# Mutating an antibody Fv against a Nocardia phosphopantetheine-binding protein

The target is a phosphopantetheine-binding protein from unclassified Nocardia: MTATTTKVASYITSSFARDLVGTELPGDADLHAMGIVNSLGLVRLVSWVGQEFDIPVAELDFTPDQFHTVDRIVEFIRIHTDRRP

The starting Fv, numbered sequentially along each chain: VH: QVQLLQSGAELVRPGASVTLSCKASGYLFIAKYIHWVKQTPVRGLDWIGAFRLFRNKTASNQKVKGRAILTADKSSSTAYMELRSLTSEDSAVYYCTRMGRNPDDEVWGTGTTVTVSS VL: DVLMTQTPLSLPVSLGGQASISCRSSQSVVDDDGDTWLEWYLQKPGQSPKLLIYKASNRASGVPDRFSGSGSGTDFTLKISRVETEDLGVYYCFQGEHSPFTFGGGTKLEIK

All structures and outcomes here are computed predictions, with no binding measured.

Design 1. Heavy-chain R101A with light-chain F94R has a roughly neutral predicted influence on binding. Alanine gives up the arginine's packing against target T81, D82 and R83, and light-chain R94 makes no lasting contact. Target R83 trades its salt bridge with light-chain E39 for one with light-chain E97 and gains a hydrogen bond to the light-chain G96 backbone, which may offset the loss. The starting design remains the baseline.

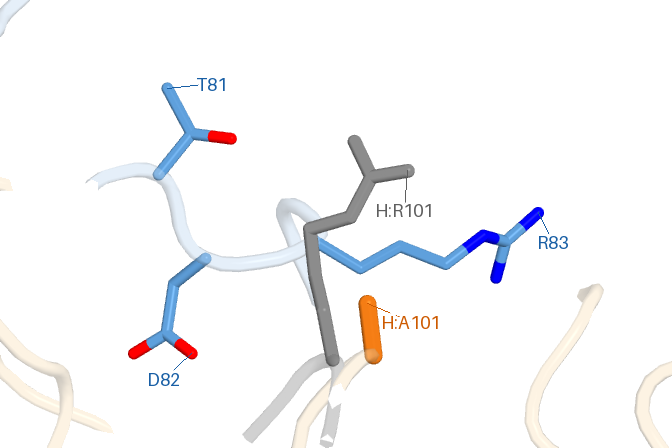
Heavy-chain R101A beside target T81, D82 and R83, with the old side chain in gray, the new one in orange and target residues in blue. Dashes in these pictures mark polar contacts in a single prediction; the description keeps to bonds found in a majority of the models.

Design 2. Heavy-chain Y33L and R55L with light-chain E39Y and G96F are expected to weaken the complex greatly. No reliable pose emerges, so the new contacts are unknown. In the baseline, heavy-chain Y33 rests against target D82 and P85, while heavy-chain R55 and light-chain E39 form salt bridges with target D54 and R83, respectively. Removing a ring and two complementary charges together may be too much.

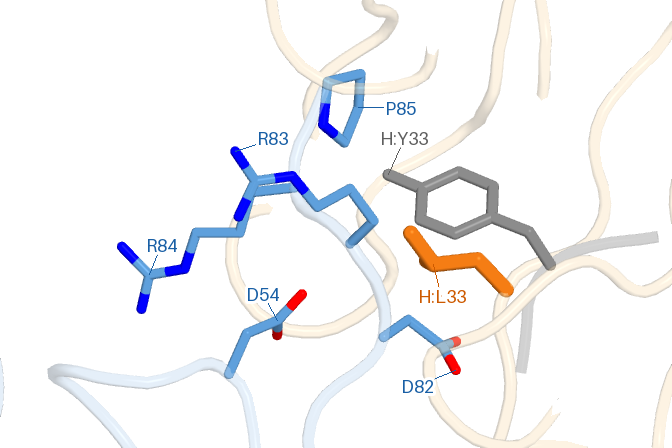
Heavy-chain Y33L with target D54 and D82 through P85.

Design 3. With heavy-chain L28I, F54L and R55D plus light-chain G96L, the binder is predicted to bind far less avidly. Its placement is uncertain, leaving only the old contacts as clues. Heavy-chain F54 covers target D54, I55 and P56 in the baseline, and R55D would turn the neighboring attraction to target D54 into a likely repulsion.

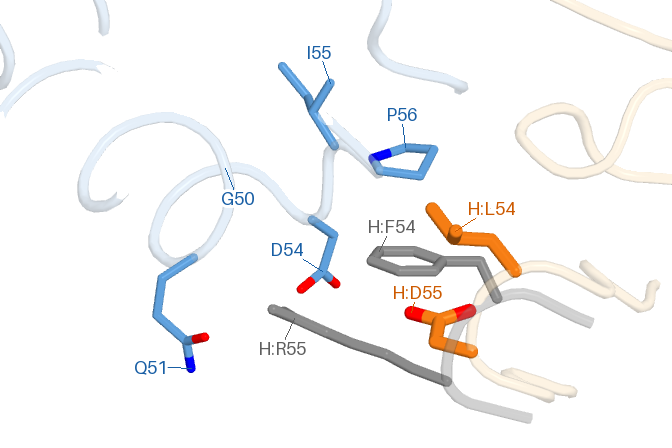
Heavy-chain F54L and R55D, overlaid on the baseline pose, near target Q51, D54, I55 and P56.

Design 4. Heavy-chain A31G, K32F, M99F and N102I are expected to raise affinity. Where heavy-chain K32 lies against only target D82, phenylalanine spreads across H80, T81 and D82. Heavy-chain G31 loosens the contact with target P56, which heavy-chain I30 picks up, while F99 and I102 only graze the target. The broader ring contact is a plausible contributor, though it is not tested alone. All four mutations enter the baseline.

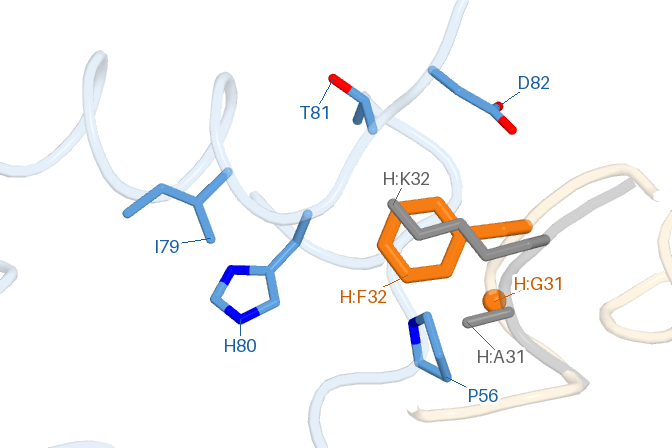
Heavy-chain K32F and A31G beside target P56, H80, T81 and D82.

Design 5. Predicted affinity for the heavy-chain I30E, F32M, Y33F and R55K variant drops sharply. Heavy-chain position 30 exchanges packing against target P56 and E59 for a negative charge near E59, probably a repulsive pairing. The methionine loses the ring's contact with target T81. Lysine keeps the salt bridge to target D54 but lacks arginine's hydrogen bonds to target Q51, so conserving charge preserves only part of that interaction.

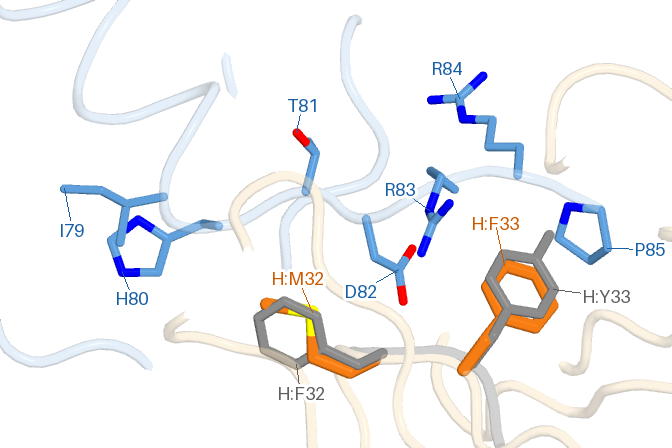
Heavy-chain F32M and Y33F along target I79 through P85.

Design 6. Heavy-chain Y33F and A50S strongly disfavor binding in the prediction. Phenylalanine retains the backbone hydrogen bond to target D82 and the contact with P85. However, the more polar serine only brushes that proline, and heavy-chain W47 loses its packing there too. A looser pocket around target P85 may contribute, but these modest changes do not fully explain so large a drop.

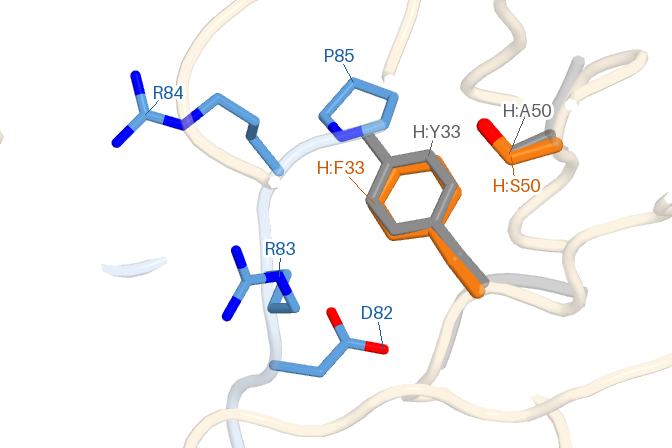
Heavy-chain Y33F and A50S near target D82 through P85.

Design 7. Heavy-chain R101Y with light-chain D33H is expected to weaken the complex. Tyrosine still lies against target R78 and D82 but lacks arginine's hydrogen bonds to the backbone of target R78 and T81. Histidine likewise touches target A3 without aspartate's hydrogen bond to its backbone. Packing seems a poor substitute for these polar links.

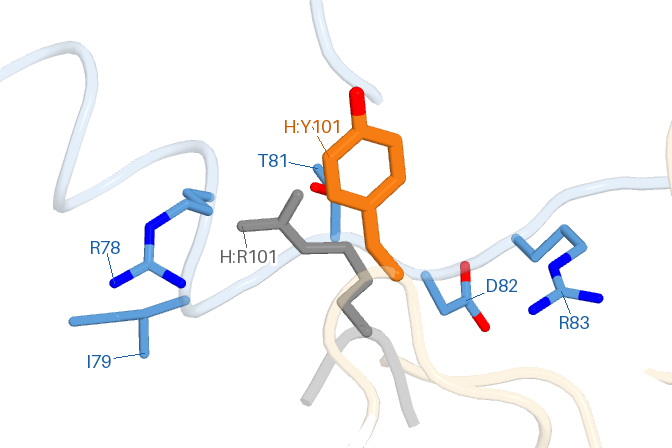
Heavy-chain R101Y beside target R78, T81 and D82.

Design 8. With heavy-chain Y33Q and light-chain D33E, E39Y and F94Y, modelled binding is much less avid. The variant cannot be placed with confidence. The mutations remove the ring next to target P85 and an acid paired with target R83, and they lengthen the side chain that bonds to target A3. Any of these could matter.

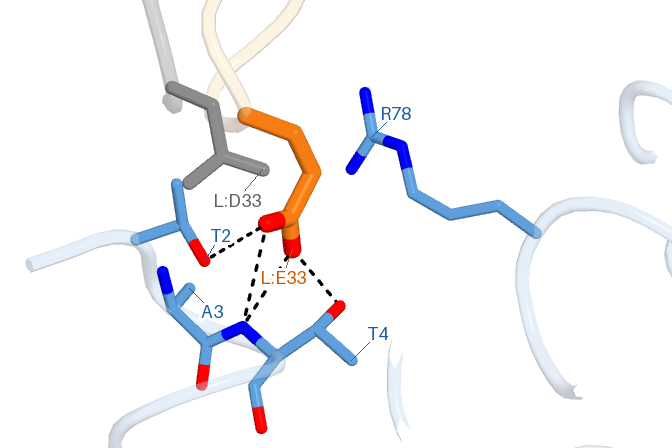
Light-chain D33E near target T2, A3, T4 and R78.

Design 9. Heavy-chain R55L, F99V and G100A with light-chain S99Y are expected to lower affinity substantially. Leucine still touches target D54 but can supply neither the salt bridge nor the hydrogen bonds to target Q51. Valine gains contact with target R83 and R84, yet target P85 loses packing from heavy-chain Y33 and H35 and light-chain position 99. Two separate anchors appear to suffer at once.

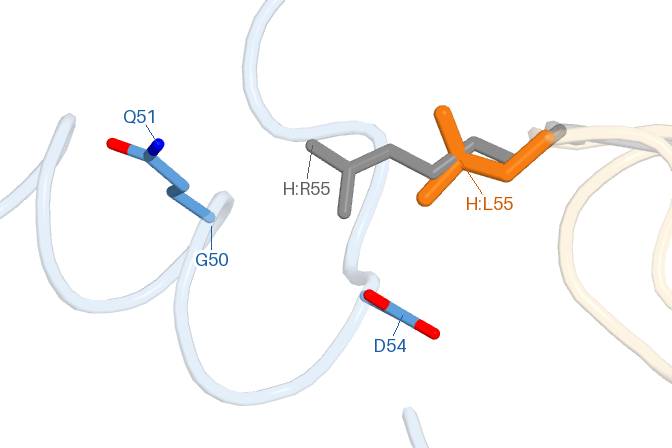
Heavy-chain R55L beside target G50, Q51 and D54.

Design 10. Predicted affinity for the heavy-chain G100V and R101N variant goes up. Asparagine keeps the hydrogen bonds to the backbone of target R78 and T81 and adds further bonds to both residues. It also removes a positive charge near target R78, probably easing repulsion. Valine loses glycine's backbone bond to target R83, which also parts from light-chain E39 but gains a bond to light-chain G96. Both mutations join the baseline.

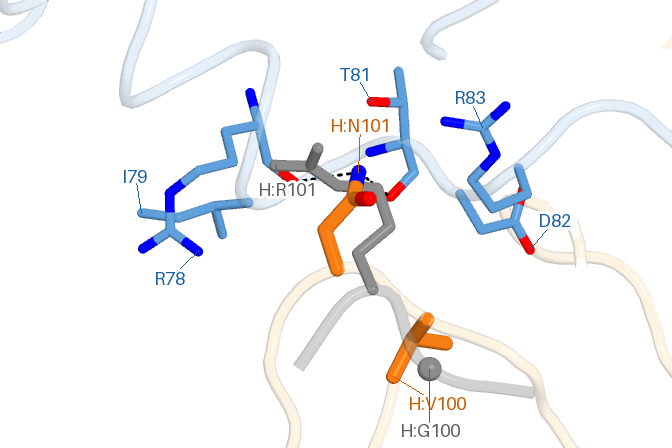
Heavy-chain R101N and G100V with target R78, T81, D82 and R83.

Design 11. Heavy-chain I34V and E106Y with light-chain D32E and W37E are predicted to favor binding. Light-chain position 37 replaces tryptophan packing against target R83 with a salt bridge, a natural match for arginine. The longer light-chain E32 now reaches target A3. Heavy-chain V34 makes no stable contact and Y106 only skims target R83, but heavy-chain F99 gains packing and a backbone hydrogen bond there. Better engagement of that arginine may explain the gain, and all four mutations carry forward.

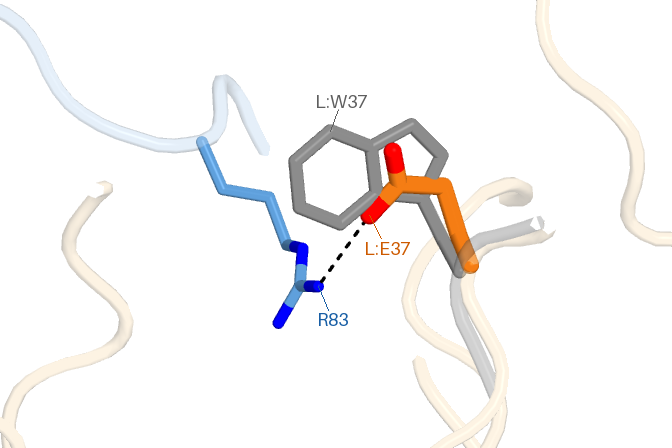
Light-chain W37E beside target R83.

Design 12. Heavy-chain R52G, I102L and Y106H with light-chain F94L are expected to weaken the complex severely. Glycine erases the salt bridge from heavy-chain R52 to target D54, and nearby heavy-chain R55 loses contacts with target Q51. Heavy-chain L102 still meets target I79, and the other two positions have little contact before or after, making the missing arginine the leading suspect.

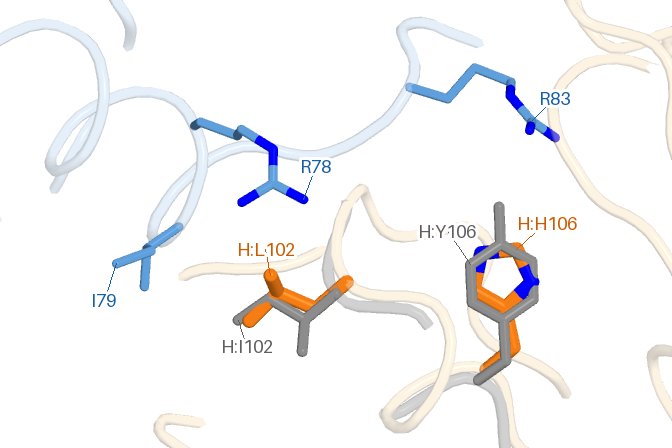
Heavy-chain I102L and Y106H near target R78, I79 and R83.

Design 13. With heavy-chain F32H, F54Y, D105E and Y106Q, the binder may well bind less avidly, according to the prediction. Histidine gains a hydrogen bond to target D82 but gives up packing against T81. Tyrosine matches the old contacts with target D54 through P56, and heavy-chain E105 and Q106 make no lasting ones. Part of the cost may be indirect, since heavy-chain F99 loses its hold on target R83.

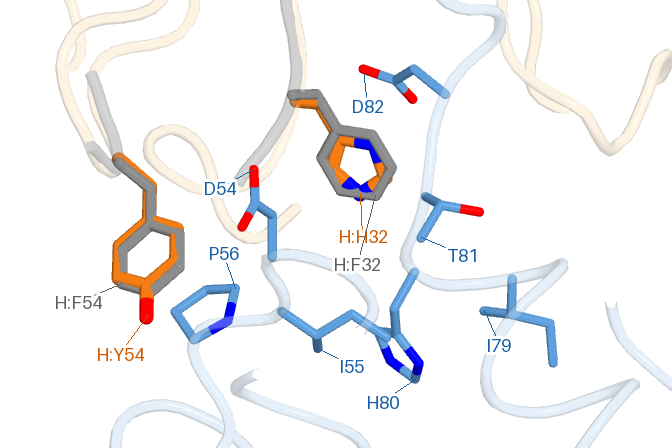
Heavy-chain F32H and F54Y with target D54 through P56 and I79 through D82.

Design 14. Heavy-chain L28Y and Y106F are expected to lower affinity. The new tyrosine keeps leucine's contacts with target E59 and L60, reaches P56 and adds a hydrogen bond to E59. Heavy-chain position 106 still only grazes target R83. These local contacts do not explain the decline, though heavy-chain R55 losing contacts with target Q51 might.

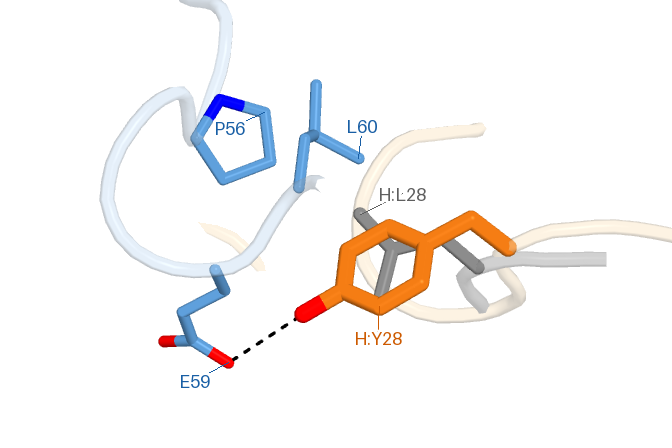
Heavy-chain L28Y beside target P56, E59 and L60.

Design 15. Predicted affinity for heavy-chain F54K with light-chain D33Y, E37D and F101E falls steeply. There is no dependable pose to inspect. In the baseline, the two phenylalanines lie against target P56 and P85, nonpolar rings that probably suit charged partners poorly. The other mutations could disturb the hydrogen bond to target A3 and shorten the reach toward target R83.

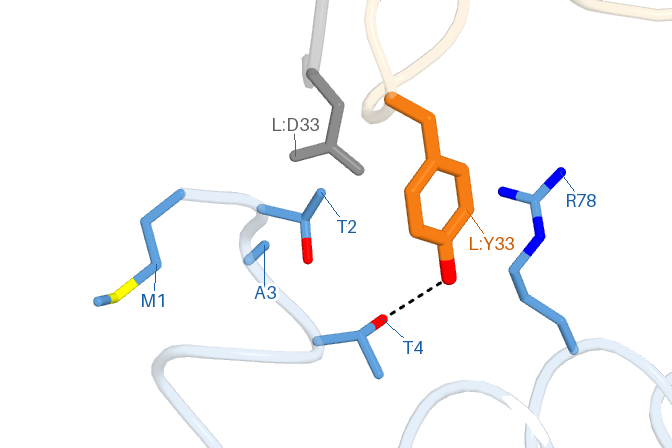
Light-chain D33Y near target M1 through T4 and R78.

The best overall is design 11, which combines the mutations of designs 4, 10 and 11 and has a confident modelled interface. It is predicted to bind far better than the starting Fv: VH: QVQLLQSGAELVRPGASVTLSCKASGYLFIGFYVHWVKQTPVRGLDWIGAFRLFRNKTASNQKVKGRAILTADKSSSTAYMELRSLTSEDSAVYYCTRFVNIPDDYVWGTGTTVTVSS VL: DVLMTQTPLSLPVSLGGQASISCRSSQSVVDEDGDTELEWYLQKPGQSPKLLIYKASNRASGVPDRFSGSGSGTDFTLKISRVETEDLGVYYCFQGEHSPFTFGGGTKLEIK

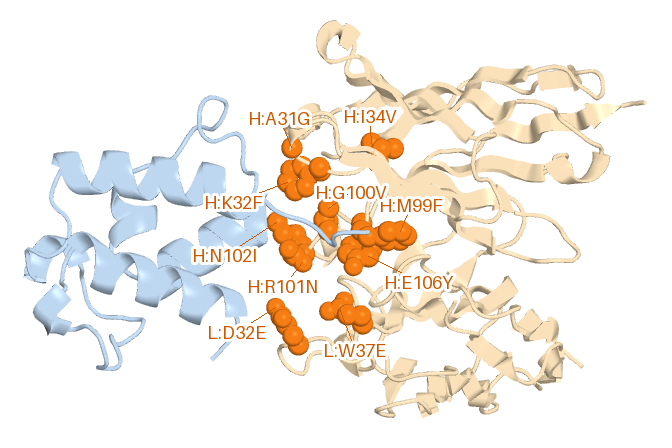
The final complex, with the target in pale blue, the binder in pale orange and side chains that differ from the start as orange spheres.

The predictions favor a binder that holds two patches of this target. At the first, heavy-chain R52 and R55 pair with target D54, and R55 also hydrogen-bonds to target Q51. Nonpolar heavy-chain L28, I30 and F54 cover the adjoining surface around target P56, E59 and L60.

The second patch is the target's C-terminal stretch. Here the predictions favor aromatic heavy-chain F32 and Y33 around target D82, and a neutral hydrogen-bonding residue, heavy-chain N101, beside target R78. Acidic light-chain E37 and E39 both pair with target R83 in the final complex, while heavy-chain Y33, H35, W47, A50 and A59 and light-chain F101 enclose target P85. Nearby, light-chain D33 bonds to the backbone of target A3.

The predictions argue against removing either arginine at target D54, placing like charges near target E59 or R78, and making the proline-facing positions polar or charged. Every design that replaces heavy-chain Y33 or R55 fares far worse, even with a conservative substitute. Because the mutations always come in groups, these preferences for single positions remain inferences.